Student: Which surface of the target does the binder cover?

Tutor: A mostly helical face of a HigA family addiction module antidote protein from Desulfarculaceae, where leucines lie beside polar and charged side chains. The structures and outcomes we discuss are all computed by comparing predicted interfaces, and none is measured.

Student: The target sequence is MYQKETPHPMHPGHVLLDQYLLPQQETISRLARRMKVPQGMLQRVVNGESPLCRALAHKLAQHYDQPVDYWLRLQVRYDQ

The starting binder, a nanobody, is EVQLVESGGGLVQPGGSLRLSCAASGRTDSIIYMGWFRQAPGKGRELVASIYIRIDEIYYPDSVEGRFTISRDNAKRMVYLQMNSLRAEDTAVYYCAAVVDVGRNASPYYWGQGTQVTVSS

Co-folded model of the target and the binder:
Amino acid sequence: MYQKETPHPMHPGHVLLDQYLLPQQETISRLARRMKVPQGMLQRVVNGESPLCRALAHKLAQHYDQPVDYWLRLQVRYDQ
Amino acid sequence: EVQLVESGGGLVQPGGSLRLSCAASGRTDSIIYMGWFRQAPGKGRELVASIYIRIDEIYYPDSVEGRFTISRDNAKRMVYLQMNSLRAEDTAVYYCAAVVDVGRNASPYYWGQGTQVTVSS
């Protein structure tokens, strides 16, 4: 049986995919349009290929009605 | 373009075990993510296990960590969820999900139709 468990924190883009996009069946294209951010930028973050910058963190917090530091803290943890 | 079929659900007593299977078919070579989600009546869908295939990383929420195990077999077309020490609150419909990388700016999601797991004395 192959299984790998990582002790490393999740990339914030993976948190977004796992806990928000997939459970709510929200596409990256639709979310990018609603938040007025470039789709390619959001796609790279969701794929774990780019960090979740402060500007995106503010838009996500507003969209999901969360404290802005929620997403910023996830990025800080991932960077450690 | 990807089809997912879950199986293995059923009725089990608290403390018991079940193994769920998810068979993927179609254009499966571009799958970059597979995961298990569950939805109890009146609640939203929530993550129970995920695999990020390109970086070979697996994640579990605290509610199932240590009890549930996600795995893939060598064929890369099957994903499993071993569920041990089951509790009544694990009762839900369990769904398999996949994310496919079809190129720039596109990562479509695919879902199975779900398999019922009921944990009851």

How do we compare mutants?

Tutor: Each is made from the best design so far, the template, and judged against it. Numbering is sequential along each chain, with no antibody scheme.

Student: Is Y52W, in the binder's CDR2, an upgrade over the template?

Tutor: No, it's predicted to be a sideways move. Tyrosine packs against the target's M10, H14 and D18, and hydrogen-bonds to D18 and the H14 backbone. Tryptophan gives up those bonds and rests on H14 and L17 in a shifted pose. Its broader ring may make up for the loss. The template stays.

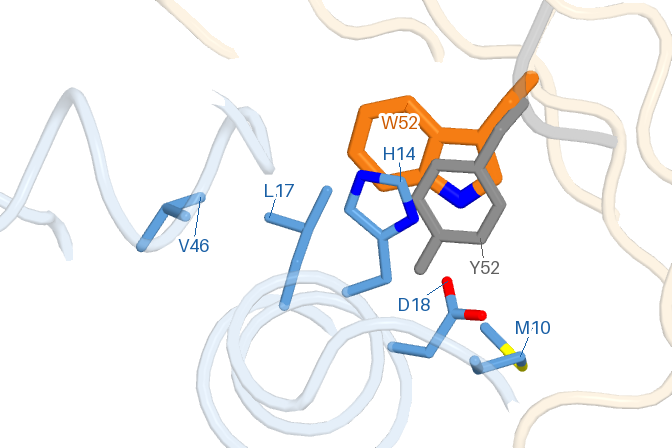
Y52W near the target's M10, H14, L17 and D18, with the old side chain gray, the new one orange and target residues blue. Here and below, any dashes link polar atoms that lie close in one sampled model; the description keeps to bonds found in a majority of the models.

Student: Is the E57K mutant, also in CDR2, a stronger binder?

Tutor: Yes, it's predicted to be stronger, and it becomes the template. Glutamate only grazes the target's K4, and lysine only grazes T6. Meanwhile the binder's Y52 picks up contact with the target's L17, and its V99 loses it. These contacts don't clearly explain the gain.

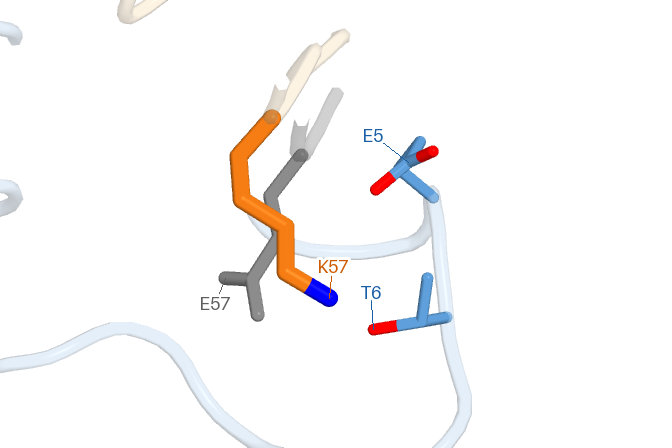
E57K with the target's E5 and T6.

Student: Would Y52H leave binding unaffected?

Tutor: No, predicted binding drops sharply. Histidine still hydrogen-bonds to the target's H14 and D18, but it stops packing on L17 and D18, and the pose shifts. Polar contacts alone seem insufficient here.

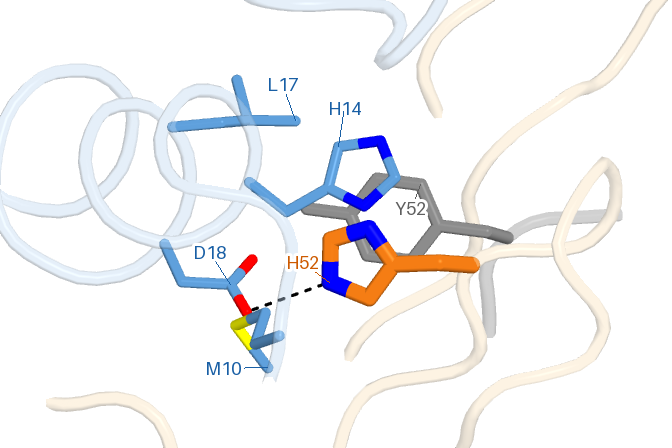
Y52H with the target's M10, H14, L17 and D18.

Student: Would making I55V in CDR2 together with S107N in CDR3 improve our hit?

Tutor: Yes, it's a predicted improvement, and both changes carry forward. Position 55 just brushes the target's H14 either way. Serine 107 hydrogen-bonds to the target's Q43, while asparagine packs against Q43, bonds to it through the backbone and reaches N47 with a hydrogen bond. An amide suits such polar neighbors, but neither change appears alone, so we can't assign the credit.

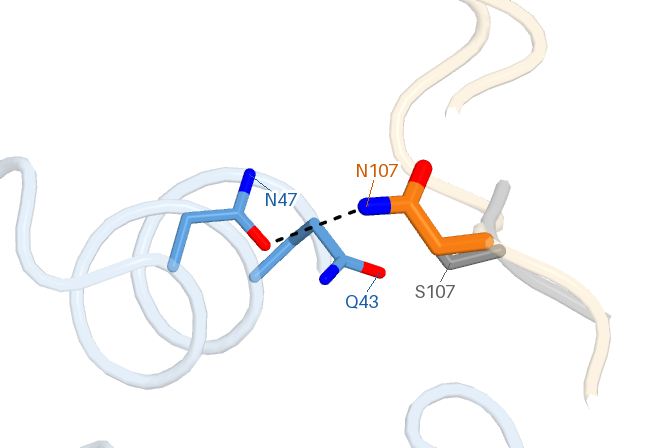
S107N with the target's Q43 and N47.

Student: Is Y33W, in CDR1, an upgrade?

Tutor: No, the prediction is a downgrade. Both rings pack on the target's L17 and L22 and hydrogen-bond to D18. Elsewhere, the binder's Y109 gains contact with the target's L21, and its N105 leaves G40. The extra bulk may nudge CDR3, though the local contacts show no cause.

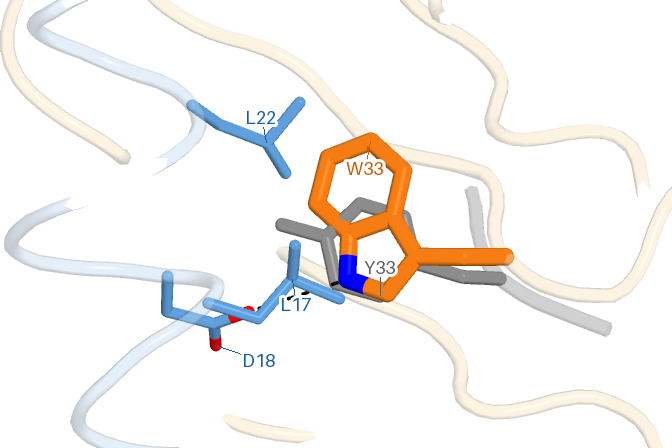
Y33W with the target's L17, D18 and L22.

Student: On the current template, is the Y52W mutant stronger?

Tutor: No, this time it's modelled as weaker. Tryptophan packs on the target's H14, L17 and N47 but again lacks tyrosine's hydrogen bonds, and the binder's N105 loses its backbone bond to the target's Q39. A change that is neutral in one background can be costly in another.

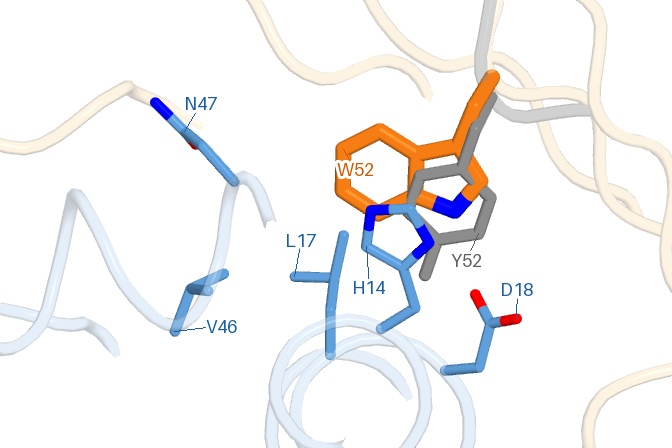
Y52W with the target's H14, L17, D18 and N47.

Student: Would N107E leave binding unaffected?

Tutor: No, binding is expected to drop. Asparagine's contacts with the target's Q43 and N47 disappear, and glutamate barely reaches T27. The binder's N105 also comes away from the target's G40. A longer, charged side chain seems a poor match for this site.

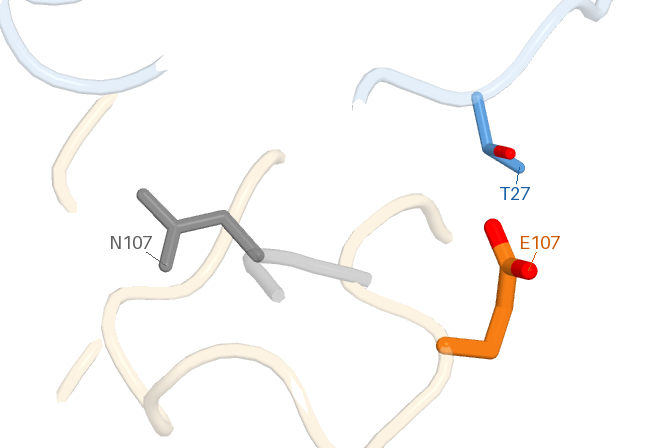
N107E near the target's T27, with the old binder laid onto the new pose.

Student: Would swapping the template for Y109F, in CDR3, improve things?

Tutor: No, it's computed to be a lateral move, so we keep tyrosine. Tyrosine lies against the target's L17 and L22 and hydrogen-bonds to the E26 backbone. Phenylalanine loses that bond but adds L21, while the binder's V99 regains L17. The hydroxyl looks dispensable when a ring still covers the leucines.

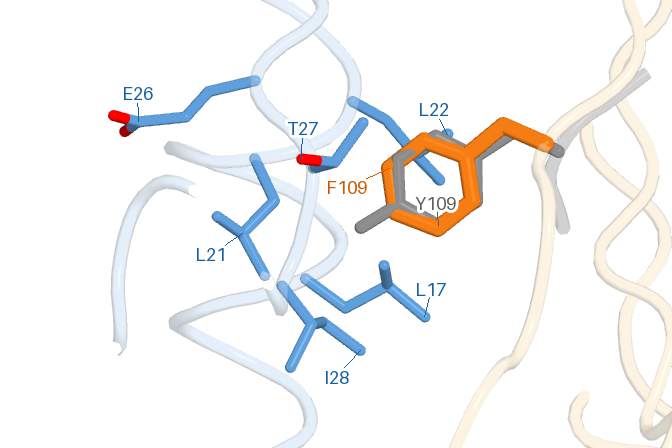
Y109F with the target's L17, L21, L22 and E26.

Student: Is Y109G an upgrade?

Tutor: No, it's a predicted downgrade. Glycine has no side chain, so the packing and the bond to the target's E26 go, leaving only faint contact with L22. Together with the phenylalanine result, that suggests the ring's hydrophobic contact is what counts.

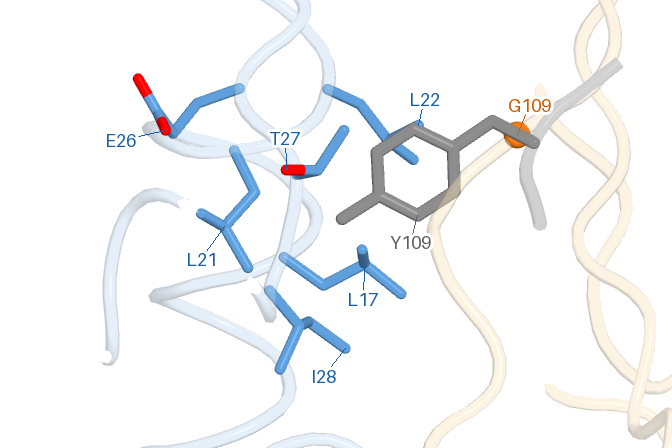
Y109G with the target's L17, L21, L22 and E26.

Student: Is the Y59R mutant, in CDR2, a stronger binder?

Tutor: No, it's predicted to be far weaker. In the template, tyrosine packs on the target's M10 and H14 and hydrogen-bonds to H14. Arginine instead forms a salt bridge with D18 and packs on Q19. The binder's Y33 loses its bond to D18, Y52 stops packing there, and D101 comes near the target's like-charged E49. The salt bridge apparently can't repay what it displaces.

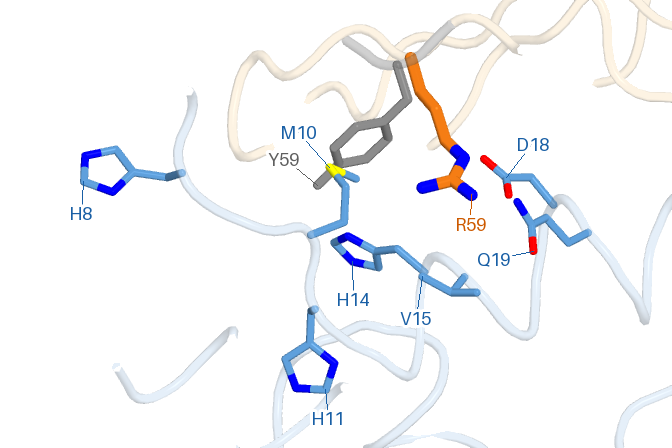
Y59R with the target's M10, H14, D18 and Q19.

Student: Would Y109W leave binding unaffected?

Tutor: No, predicted binding falls steeply. Tryptophan packs on the target's L17, L22, E26 and T27, without the bond to E26. Phenylalanine loses that bond at no apparent cost, so the contacts don't explain this drop. The larger ring may simply fit badly.

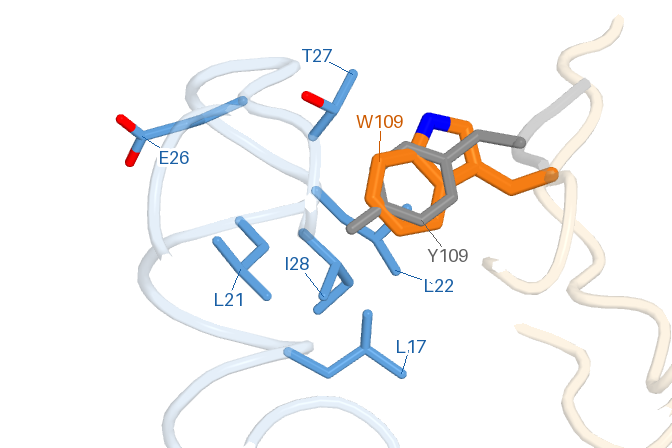
Y109W with the target's L17, L22, E26 and T27.

Student: Would swapping in Y59L improve our hit?

Tutor: No, the model gives a large setback. Leucine keeps the target's M10 but neither packs on H14 nor bonds to it. Arginine also gives up H14, which suggests that reaching this histidine is much of tyrosine's value.

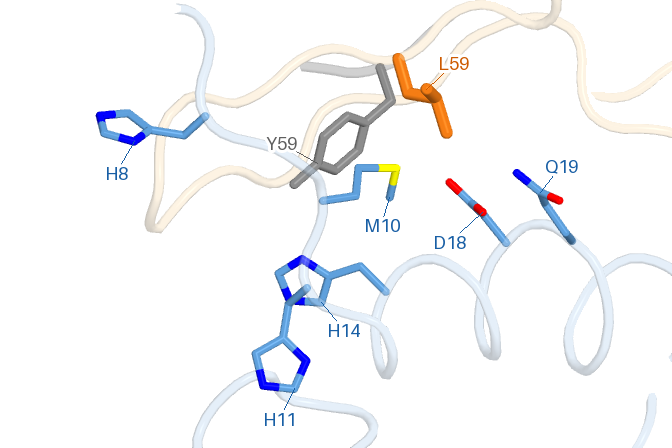
Y59L with the target's M10, H14 and D18.

Student: Is S50T, in CDR2, an upgrade?

Tutor: No, it's a large predicted downgrade. Serine hydrogen-bonds to the target's D18, which threonine hardly touches. The binder's Y52 and N105 also lose their packing on the target's L17 and G40, respectively. Threonine keeps a hydroxyl, but its added methyl may stop that group from lining up.

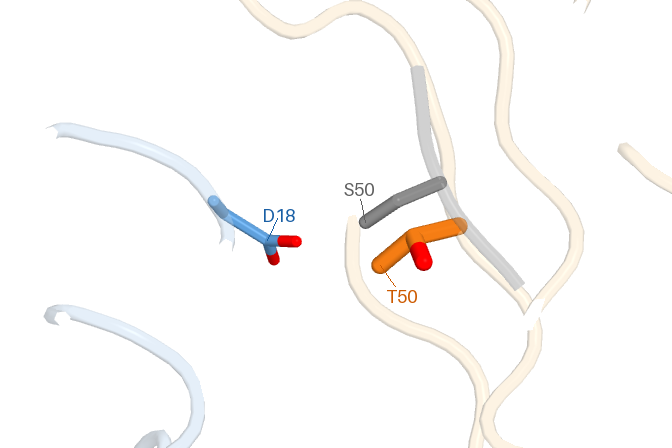
S50T with the target's D18.

Student: Is the Y52S mutant stronger?

Tutor: No, it's predicted to be much weaker. The model can't place this binder with confidence, so there are no new contacts to trust. Serine is presumably too short to replace tyrosine's packing and bonding along the target's H14, L17 and D18.

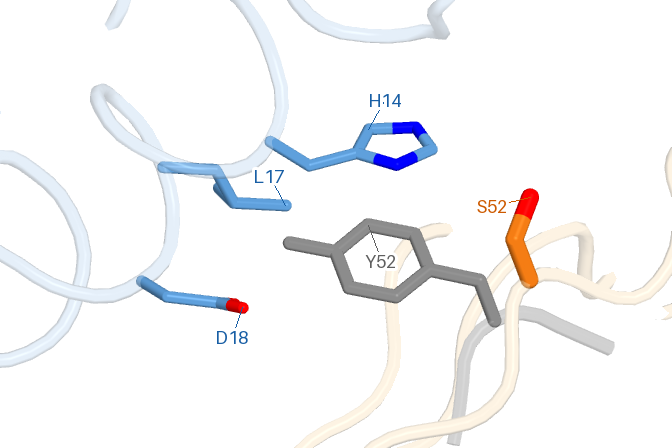
Y52S with the target's H14, L17 and D18.

Student: Would A106D, in CDR3, leave binding unaffected?

Tutor: No, predicted binding rises, and this becomes the template. Alanine only skims the target's Q39 and Q43. Aspartate hydrogen-bonds to the backbone of I28 and S29, packs on S29 and bonds to its side chain, while its own backbone bonds to Q43. The binder's Y109 also gains packing on the target's L21 and E26. A carboxylate is a good partner for backbone NH groups at the start of a helix, which may anchor the loop.

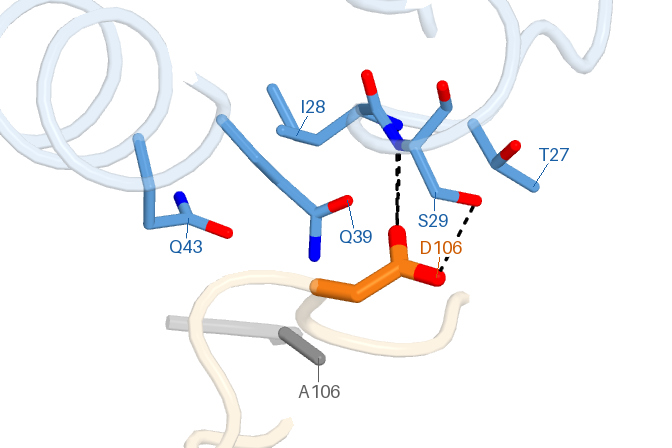
A106D with the target's I28, S29, Q39 and Q43.

Student: Would the mutant combining Y33M and Y59L be an improvement?

Tutor: No, it's a large predicted setback. Methionine 33 keeps the target's L22 but loses L17 and D18, hydrogen bond included, and leucine 59 again gives up H14. In the binder's CDR3, N107 regains a bond to the target's N47, but N105 loses Q39 and G40, and D106 loses Q43. Y59L is already costly alone, so methionine's share is unknown.

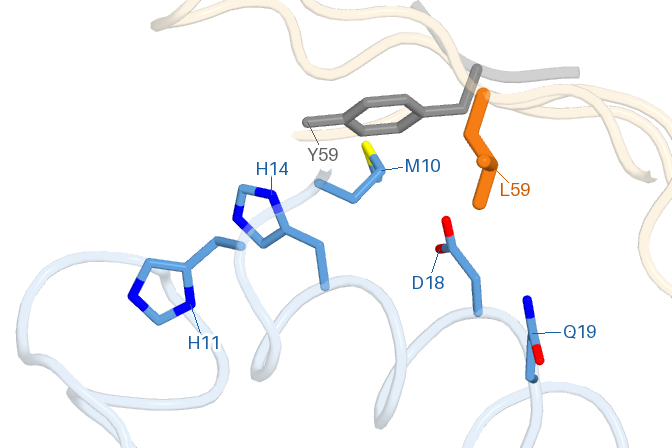
Y59L with the target's M10, H14 and D18.

Student: Which design comes out best overall?

Tutor: The one carrying I55V, E57K, A106D and S107N. It has a confidently modelled interface and is predicted to bind far better than the start. Its sequence is EVQLVESGGGLVQPGGSLRLSCAASGRTDSIIYMGWFRQAPGKGRELVASIYIRVDKIYYPDSVEGRFTISRDNAKRMVYLQMNSLRAEDTAVYYCAAVVDVGRNDNPYYWGQGTQVTVSS

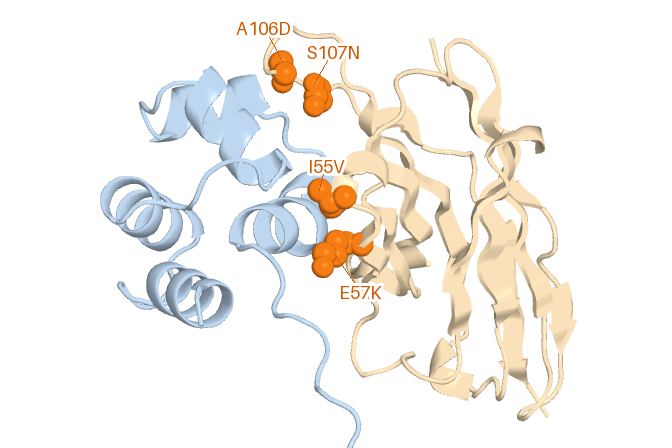
The final complex, with the target pale blue, the binder pale orange and side chains that differ from the start as orange spheres.

Student: What does this target want from a binder?

Tutor: The predictions favor neutral hydrogen-bonding side chains around the target's D18 and H14. The binder's Y33, S50 and Y52 all bond to D18, while Y52 and Y59 engage H14. That calls for tyrosines, which pack as well as bond, and a small serine at 50.

Over the target's L17, L21 and L22, they favor tyrosine or phenylalanine at binder position 109. The binder's F37, V99 and W111 also cover L22, though no mutant tests them. On the polar side, they favor aspartate at 106 against the target's I28 and S29, and asparagine over glutamate at 107 beside Q43.

They argue against tryptophan at 33 or 109, and at 52 in the later template. The other things to avoid are smaller side chains at 52, glycine at 109, threonine at 50, and giving up the target's H14 from position 59, even for a salt bridge.